The starting design was an antibody Fv modelled against a FeoA family protein from Sporomusaceae, with its loops spread over a lysine-rich surface and the end of a neighbouring helix.

Target: MNKPLSQLVPGQAGKVSKITGNSAIQRRMVNMGLAVGTKVEVQKYAPLGDPIEIKLKGFNLSLRKAEAALIVADIAADTDNRRAG

Starting design: VH: EVQLQESGPSLVKPSQTLSLTCSVTGDSVTSNEHSWIRKFPGNKLEYMGYIFPGGIIQYHPSLKSRISITRDTSKNQYYLQLNSVTTEDTATYYCASGDLEVWGAGTTVTVSS VL: DIVLTQSPATLSVTPGDSVSLSCRASQSVSDDLHWYQQKSHESPRLLIKYASTLQSGIPSRFSGSGSGTDFTLSINSVETEDFGMYFCQQDYDLPFTFGGGTKLEIK

Co-folded model of the target and the binder:
Amino acid sequence: MNKPLSQLVPGQAGKVSKITGNSAIQRRMVNMGLAVGTKVEVQKYAPLGDPIEIKLKGFNLSLRKAEAALIVADIAADTDNRRAG
Amino acid sequence: EVQLQESGPSLVKPSQTLSLTCSVTGDSVTSNEHSWIRKFPGNKLEYMGYIFPGGIIQYHPSLKSRISITRDTSKNQYYLQLNSVTTEDTATYYCASGDLEVWGAGTTVTVSS
Amino acid sequence: DIVLTQSPATLSVTPGDSVSLSCRASQSVSDDLHWYQQKSHESPRLLIKYASTLQSGIPSRFSGSGSGTDFTLSINSVETEDFGMYFCQQDYDLPFTFGGGTKLEIK
């Protein structure tokens, strides 16, 4: 299933399937490492729910909630079961 | 049809700087992350660092004080610089791209006096 | 650093045998565990991405499984071209690390 990153809870992961917005926004997200196919994991939300800290490629990146809303990730059923083994 | 090719010296003296070039064809050096990996004698692999399309760079912490990864988008190349080498830096050096999906052929560098 | 421990160090088999290679992580790496083959005088070749995703052009006799800390690469009916080194690699946390490798050799 596909959800914007802004709708994931801490500990959920997925692979970027689509970046919405205009071409300038899309290029900016790719430049930060958020290309289609990249695995991302939501780490935590700041106390007011913005920004959102995500993990990709071994490092953490902070996104505004509005930015995270533009990044759609594919959350497979096995992704939701990853902690069970 | 992305291809990577390492180039640089095969012999470097201790305390000198090792400089390697990776030439990229079939894709832009800014379209994907690009990495340097080395393989020591005895088959031990070490991920040295990478550069993202937007220029974010991450280095192996043990190398951070003496490593530099840079790129030249006009030549479609990226580079490794490793300062103050010792014989322990003797290895085969690989460039790689796209989550290590595409690797160069590797170049063997010996550090010896 | 996340340590990846591969076992066995050497696996001697006859072509046609089925084998399993183990990779154990010192802490969870989620499914960010990838498998590579390296034959003599060649660069590494990506076989399996994200623990279980077989890469394009890799024979279907290769498969991967596991998550968290325990991972397995399986080769069903080993062929002569499969002999060489096999490495696991994690990119969950920096520094990215490789396992020490398993040598698959002819018996």

With each chain numbered sequentially, heavy Glu33 and Asp99 formed salt bridges to target Lys57, while heavy Phe52 and light Phe96 lay against it. The heavy CDR2 loop reached the helix at target Asn31 and Met32. Light Asp31 and Asp32 paired with target Lys39, and light Asp93 with target Lys55. All structures and effects here come from comparing computed predictions, not from measurement.

## Light D93N

The light D93N mutation was predicted to be harmless but no improvement, so the starting design remained the current lead. The salt bridge to target Lys55 became a hydrogen bond, suggesting that a neutral polar partner could serve here.

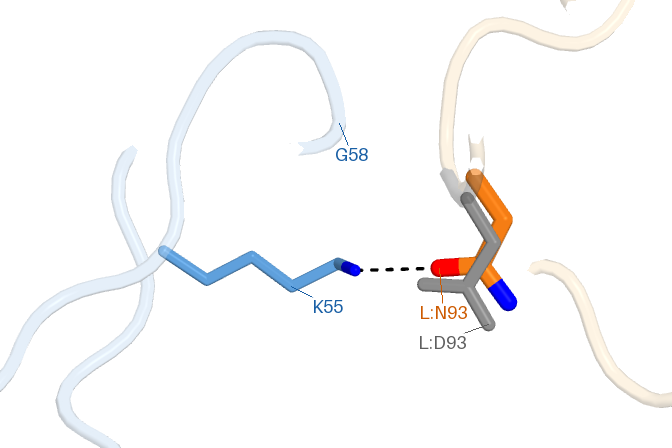
Light D93N beside target Lys55 and Gly58, with the old side chain gray, the new one orange and target residues blue. These views use one predicted model apiece and draw its polar contacts as dashes; only those that persist from model to model count as bonds in the text.

## Heavy G54L

Computed binding went down with heavy G54L. The glycine, in CDR2, had made a backbone-to-backbone hydrogen bond with target Asn31. The variant could not be placed reliably, but so close an approach may leave little room for a side chain.

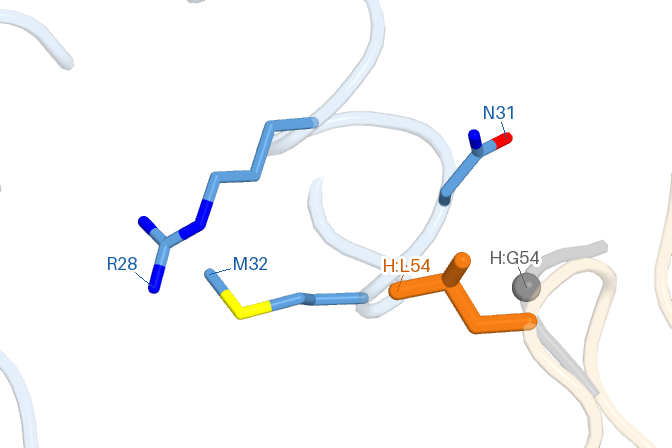
Heavy G54L near target Arg28, Asn31 and Met32.

## Heavy Y50V + G54L

Combining heavy Y50V + G54L also weakened the modelled interaction. Besides replacing the glycine, this removed heavy Tyr50, which had hydrogen-bonded to the backbone of target Lys57. The pose was uncertain, and since G54L was already unfavourable alone, the valine's effect could not be read.

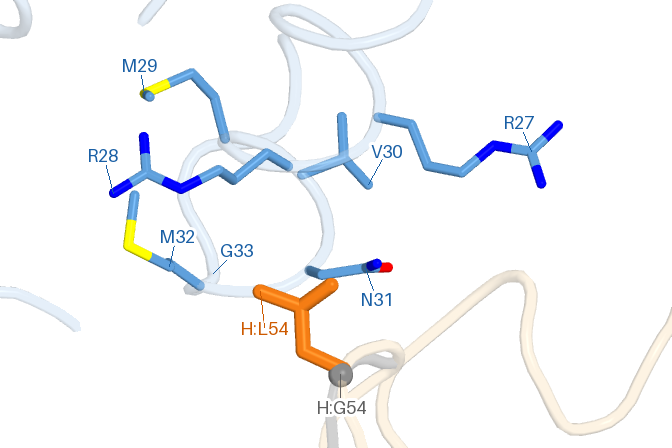
Heavy G54L against target Arg27 through Gly33, with the variant laid onto the earlier design's pose.

## Heavy G54Q

Heavy G54Q was predicted to be harmful and gave no dependable structure. With a polar and a hydrophobic replacement both faring poorly, the backbone contact with target Asn31 probably relied on glycine's small size or conformational freedom.

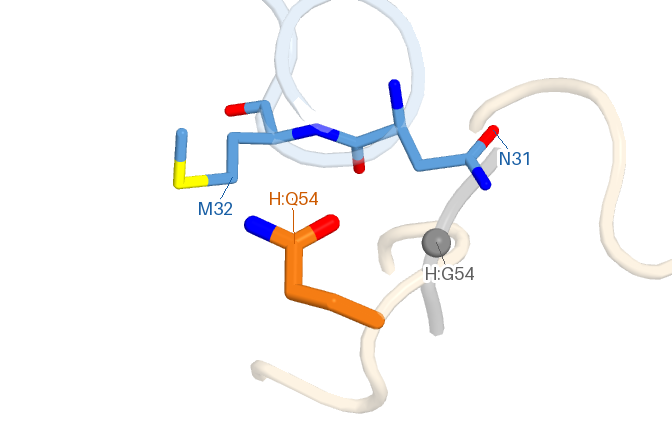
Heavy G54Q beside target Asn31 and Met32.

## Heavy D99E + light F96G

The CDR3 pair heavy D99E + light F96G lowered computed binding. The aspartate had paired with target Lys57, and the phenylalanine had covered target Lys57 and Gly58. A longer acid might misplace the charge, and losing the ring might leave a hollow, but the new contacts were unresolved and neither mutation was tested alone.

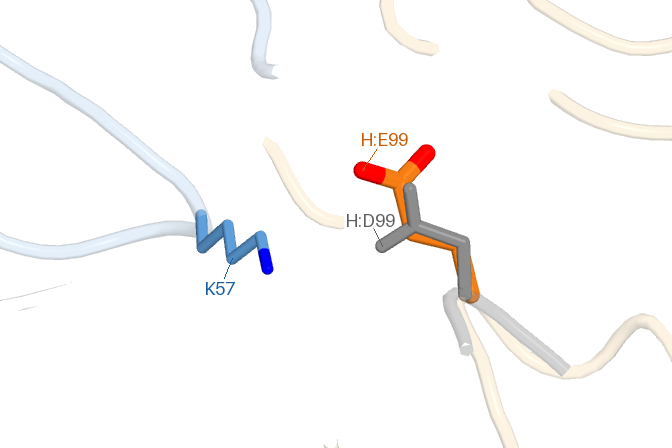
Heavy D99E beside target Lys57.

## Heavy F52Q + light Y92N

The modelled interaction got weaker with heavy F52Q + light Y92N. Heavy Phe52 had rested on target Gly33, Lys57 and Phe59, while light Tyr92 had lain along target Lys55 and hydrogen-bonded to it through its own backbone. Trading both rings for amides plausibly cost nonpolar contact, though no trustworthy pose emerged to show it.

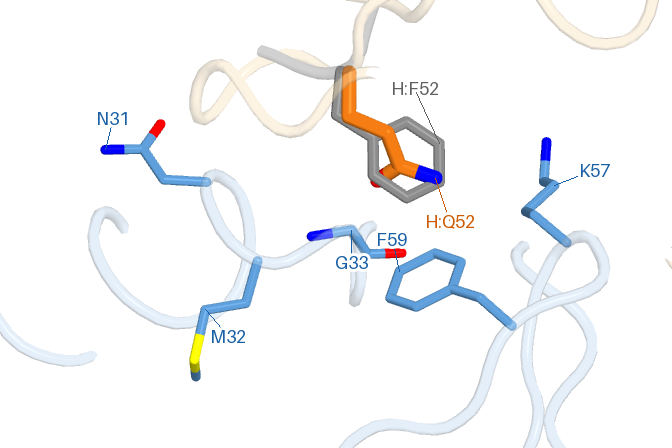
Heavy F52Q near target Gly33, Lys57 and Phe59, with the variant superimposed on the earlier pose.

## Heavy I56V + light Y92W

Heavy I56V + light Y92W was predicted to be harmful, leaving the starting design as the current lead. One mutation shortened the side chain touching target Met32, and the other enlarged the ring against target Lys55. Either could have disturbed the fit, and the variant's placement was too doubtful to say which.

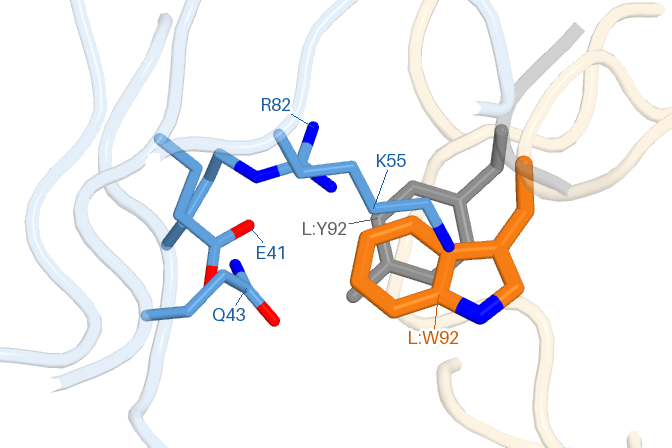
Light Y92W among target Glu41, Gln43, Lys55 and Arg82.

## Heavy F52L

With heavy F52L, computed binding went up sharply, and this variant became the current lead. Leucine kept the contacts with target Lys57 and Phe59 and gave up the one with Gly33. Heavy Tyr50 now also packed against target Lys57, while light Asp32 stopped packing against target Lys39 but kept its salt bridge. A compact aliphatic group may fit better than a rigid ring beside the lysine's hydrocarbon stem, letting its neighbours settle closer.

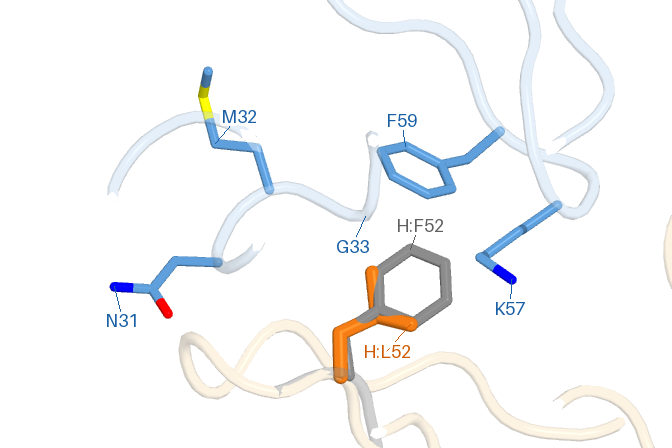
Heavy F52L beside target Gly33, Lys57 and Phe59.

## Heavy L52W + Q58T

On this new background, heavy L52W + Q58T made the modelled interaction much weaker. Both original residues had touched target Phe59, and the leucine also met target Lys57. No convincing pose remained. Tryptophan may have been too bulky, although the shorter threonine could share the blame.

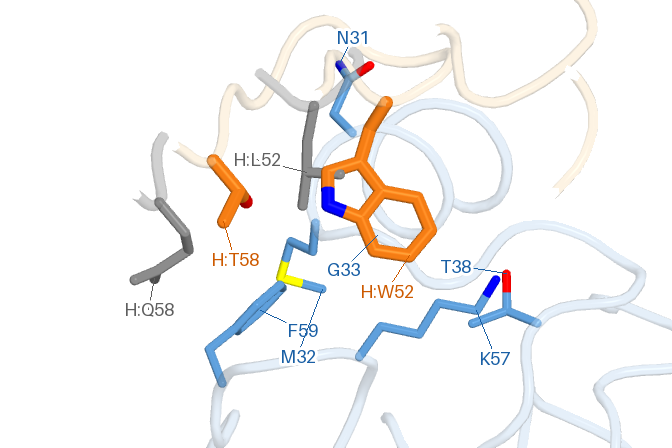
Heavy L52W + Q58T near target Gly33, Thr38, Lys57 and Phe59.

## Heavy L52S

Heavy L52S was predicted to be very harmful. The complex was poorly defined, but a small polar serine would be unlikely to replace leucine's hydrophobic contact with target Lys57 and Phe59.

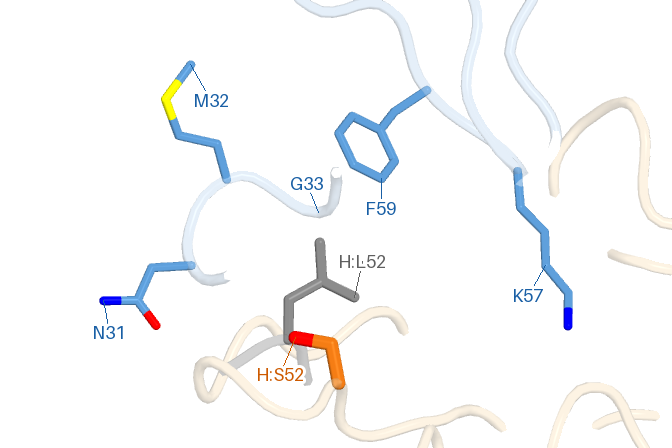
Heavy L52S facing target Gly33, Lys57 and Phe59.

## Heavy Q58R + light D93N

Computed binding fell with heavy Q58R + light D93N. Arginine lay against target Phe59 as glutamine had, the salt bridge to target Lys55 again became a hydrogen bond, and heavy Tyr50 lost its packing against target Lys57. The earlier neutrality of D93N casts some suspicion on the arginine or the combination, but that result came from a different background.

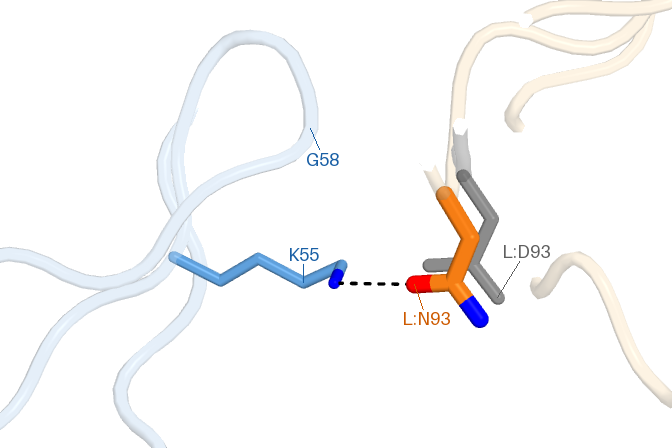
Light D93N next to target Lys55 and Gly58.

## Light D32N

Light D32N, in CDR1, was predicted to be helpful and joined heavy F52L in the current lead. Its salt bridge to target Lys39 became a hydrogen bond, and heavy Gln58 slipped to the fringe of target Phe59. These contacts do not explain the gain. Possibly, with light Asp31 already serving that lysine, a second acid cost more in repulsion and desolvation than it returned.

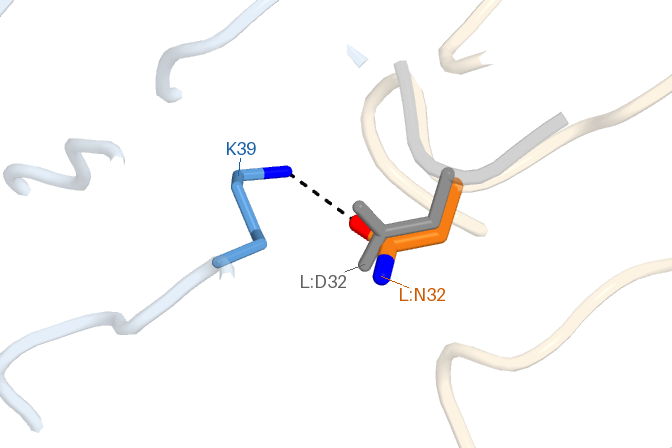
Light D32N beside target Lys39.

## Light L94I

Light L94I left computed binding essentially unchanged and was not kept. Both isomers sat against target Gly58, so this CDR3 contact seemed indifferent to where the side chain branched.

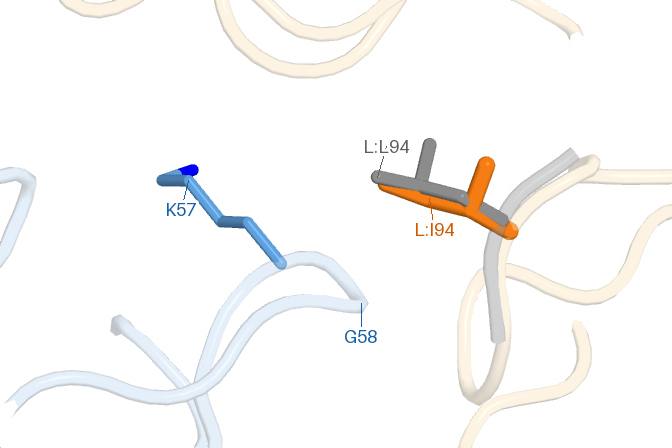
Light L94I near target Lys57 and Gly58.

## Heavy L52A

The modelled interaction became far weaker with heavy L52A, and the binding geometry was uncertain. Alanine is nonpolar but probably too short to reach target Lys57 and Phe59 as leucine did. Together with the serine result, this pointed to a need for sufficient bulk.

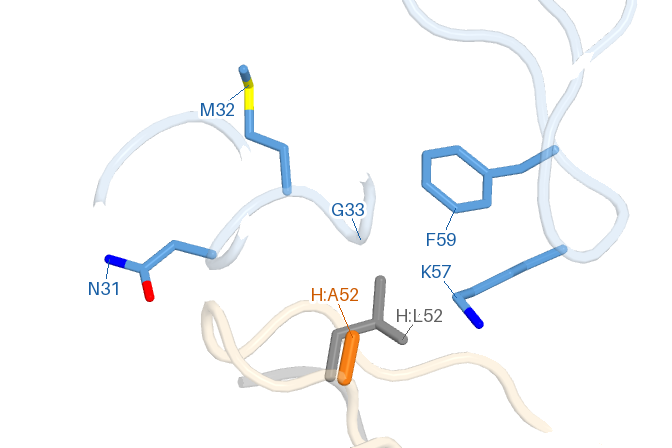
Heavy L52A near target Gly33, Lys57 and Phe59, with the variant overlaid on the earlier pose.

## Heavy Q58K + light Y50F

Computed binding rose with heavy Q58K + light Y50F, and both mutations entered the current lead. Lysine packed against target Phe59, which glutamine had only grazed. In light CDR2, phenylalanine kept tyrosine's contacts with target Lys15 and Lys39, suggesting that the hydroxyl was dispensable. Light Tyr92 also gained contact with target Glu41. Closer packing may account for the improvement, but neither mutation can be credited separately.

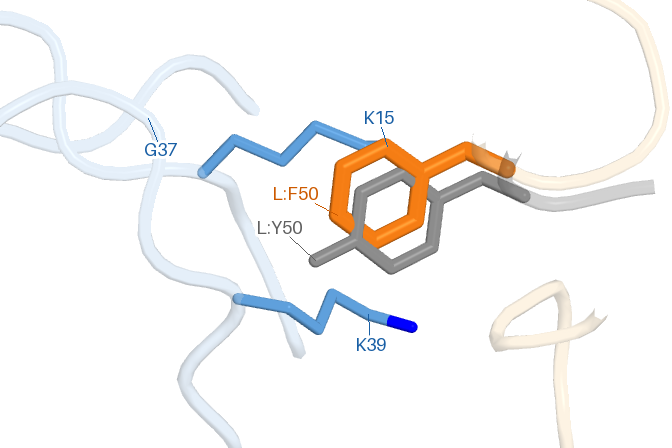
Light Y50F beside target Lys15, Gly37 and Lys39.

## What the target wants

The best design carried heavy F52L + Q58K and light D32N + Y50F. Its interface was confidently modelled, and its predicted binding was far stronger than at the start.

Final design: VH: EVQLQESGPSLVKPSQTLSLTCSVTGDSVTSNEHSWIRKFPGNKLEYMGYILPGGIIKYHPSLKSRISITRDTSKNQYYLQLNSVTTEDTATYYCASGDLEVWGAGTTVTVSS VL: DIVLTQSPATLSVTPGDSVSLSCRASQSVSDNLHWYQQKSHESPRLLIKFASTLQSGIPSRFSGSGSGTDFTLSINSVETEDFGMYFCQQDYDLPFTFGGGTKLEIK

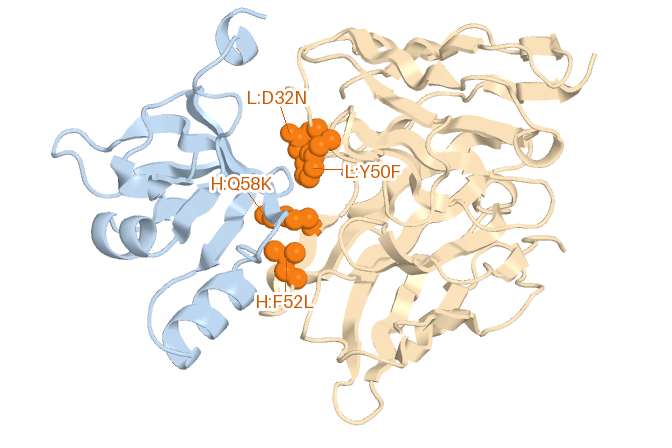
The whole final complex, with the target pale blue, the binder pale orange and side chains that differ from the start as orange spheres.

The predictions favour a binder that meets both the charged tips and the nonpolar stems of the target's lysines. Around target Lys57, that means acids at heavy 33 and 99, aromatics at heavy 50 and light 96 and, most clearly, a medium-sized aliphatic residue at heavy 52. Leucine there also joins heavy Ile56 and Lys58 against target Phe59, while glycine at heavy 54 lets the backbone meet target Asn31.

Near target Lys15 and Lys39, the favoured arrangement is an acid at light 31, neutral hydrogen-bonding residues at light 30 and 32, and a ring at light 50. Light Tyr92 covers target Glu41 and Lys55. Light 94 accepts leucine or isoleucine, and light 93 tolerated asparagine as a lone mutation.

The predictions argue against leucine or glutamine at heavy 54, and against small side chains or a return to a ring at heavy 52. Replacing heavy Tyr50 or Asp99, replacing light Tyr92 or Phe96, and putting arginine or threonine at heavy 58 also deserve caution, although those mutations were seen only in pairs.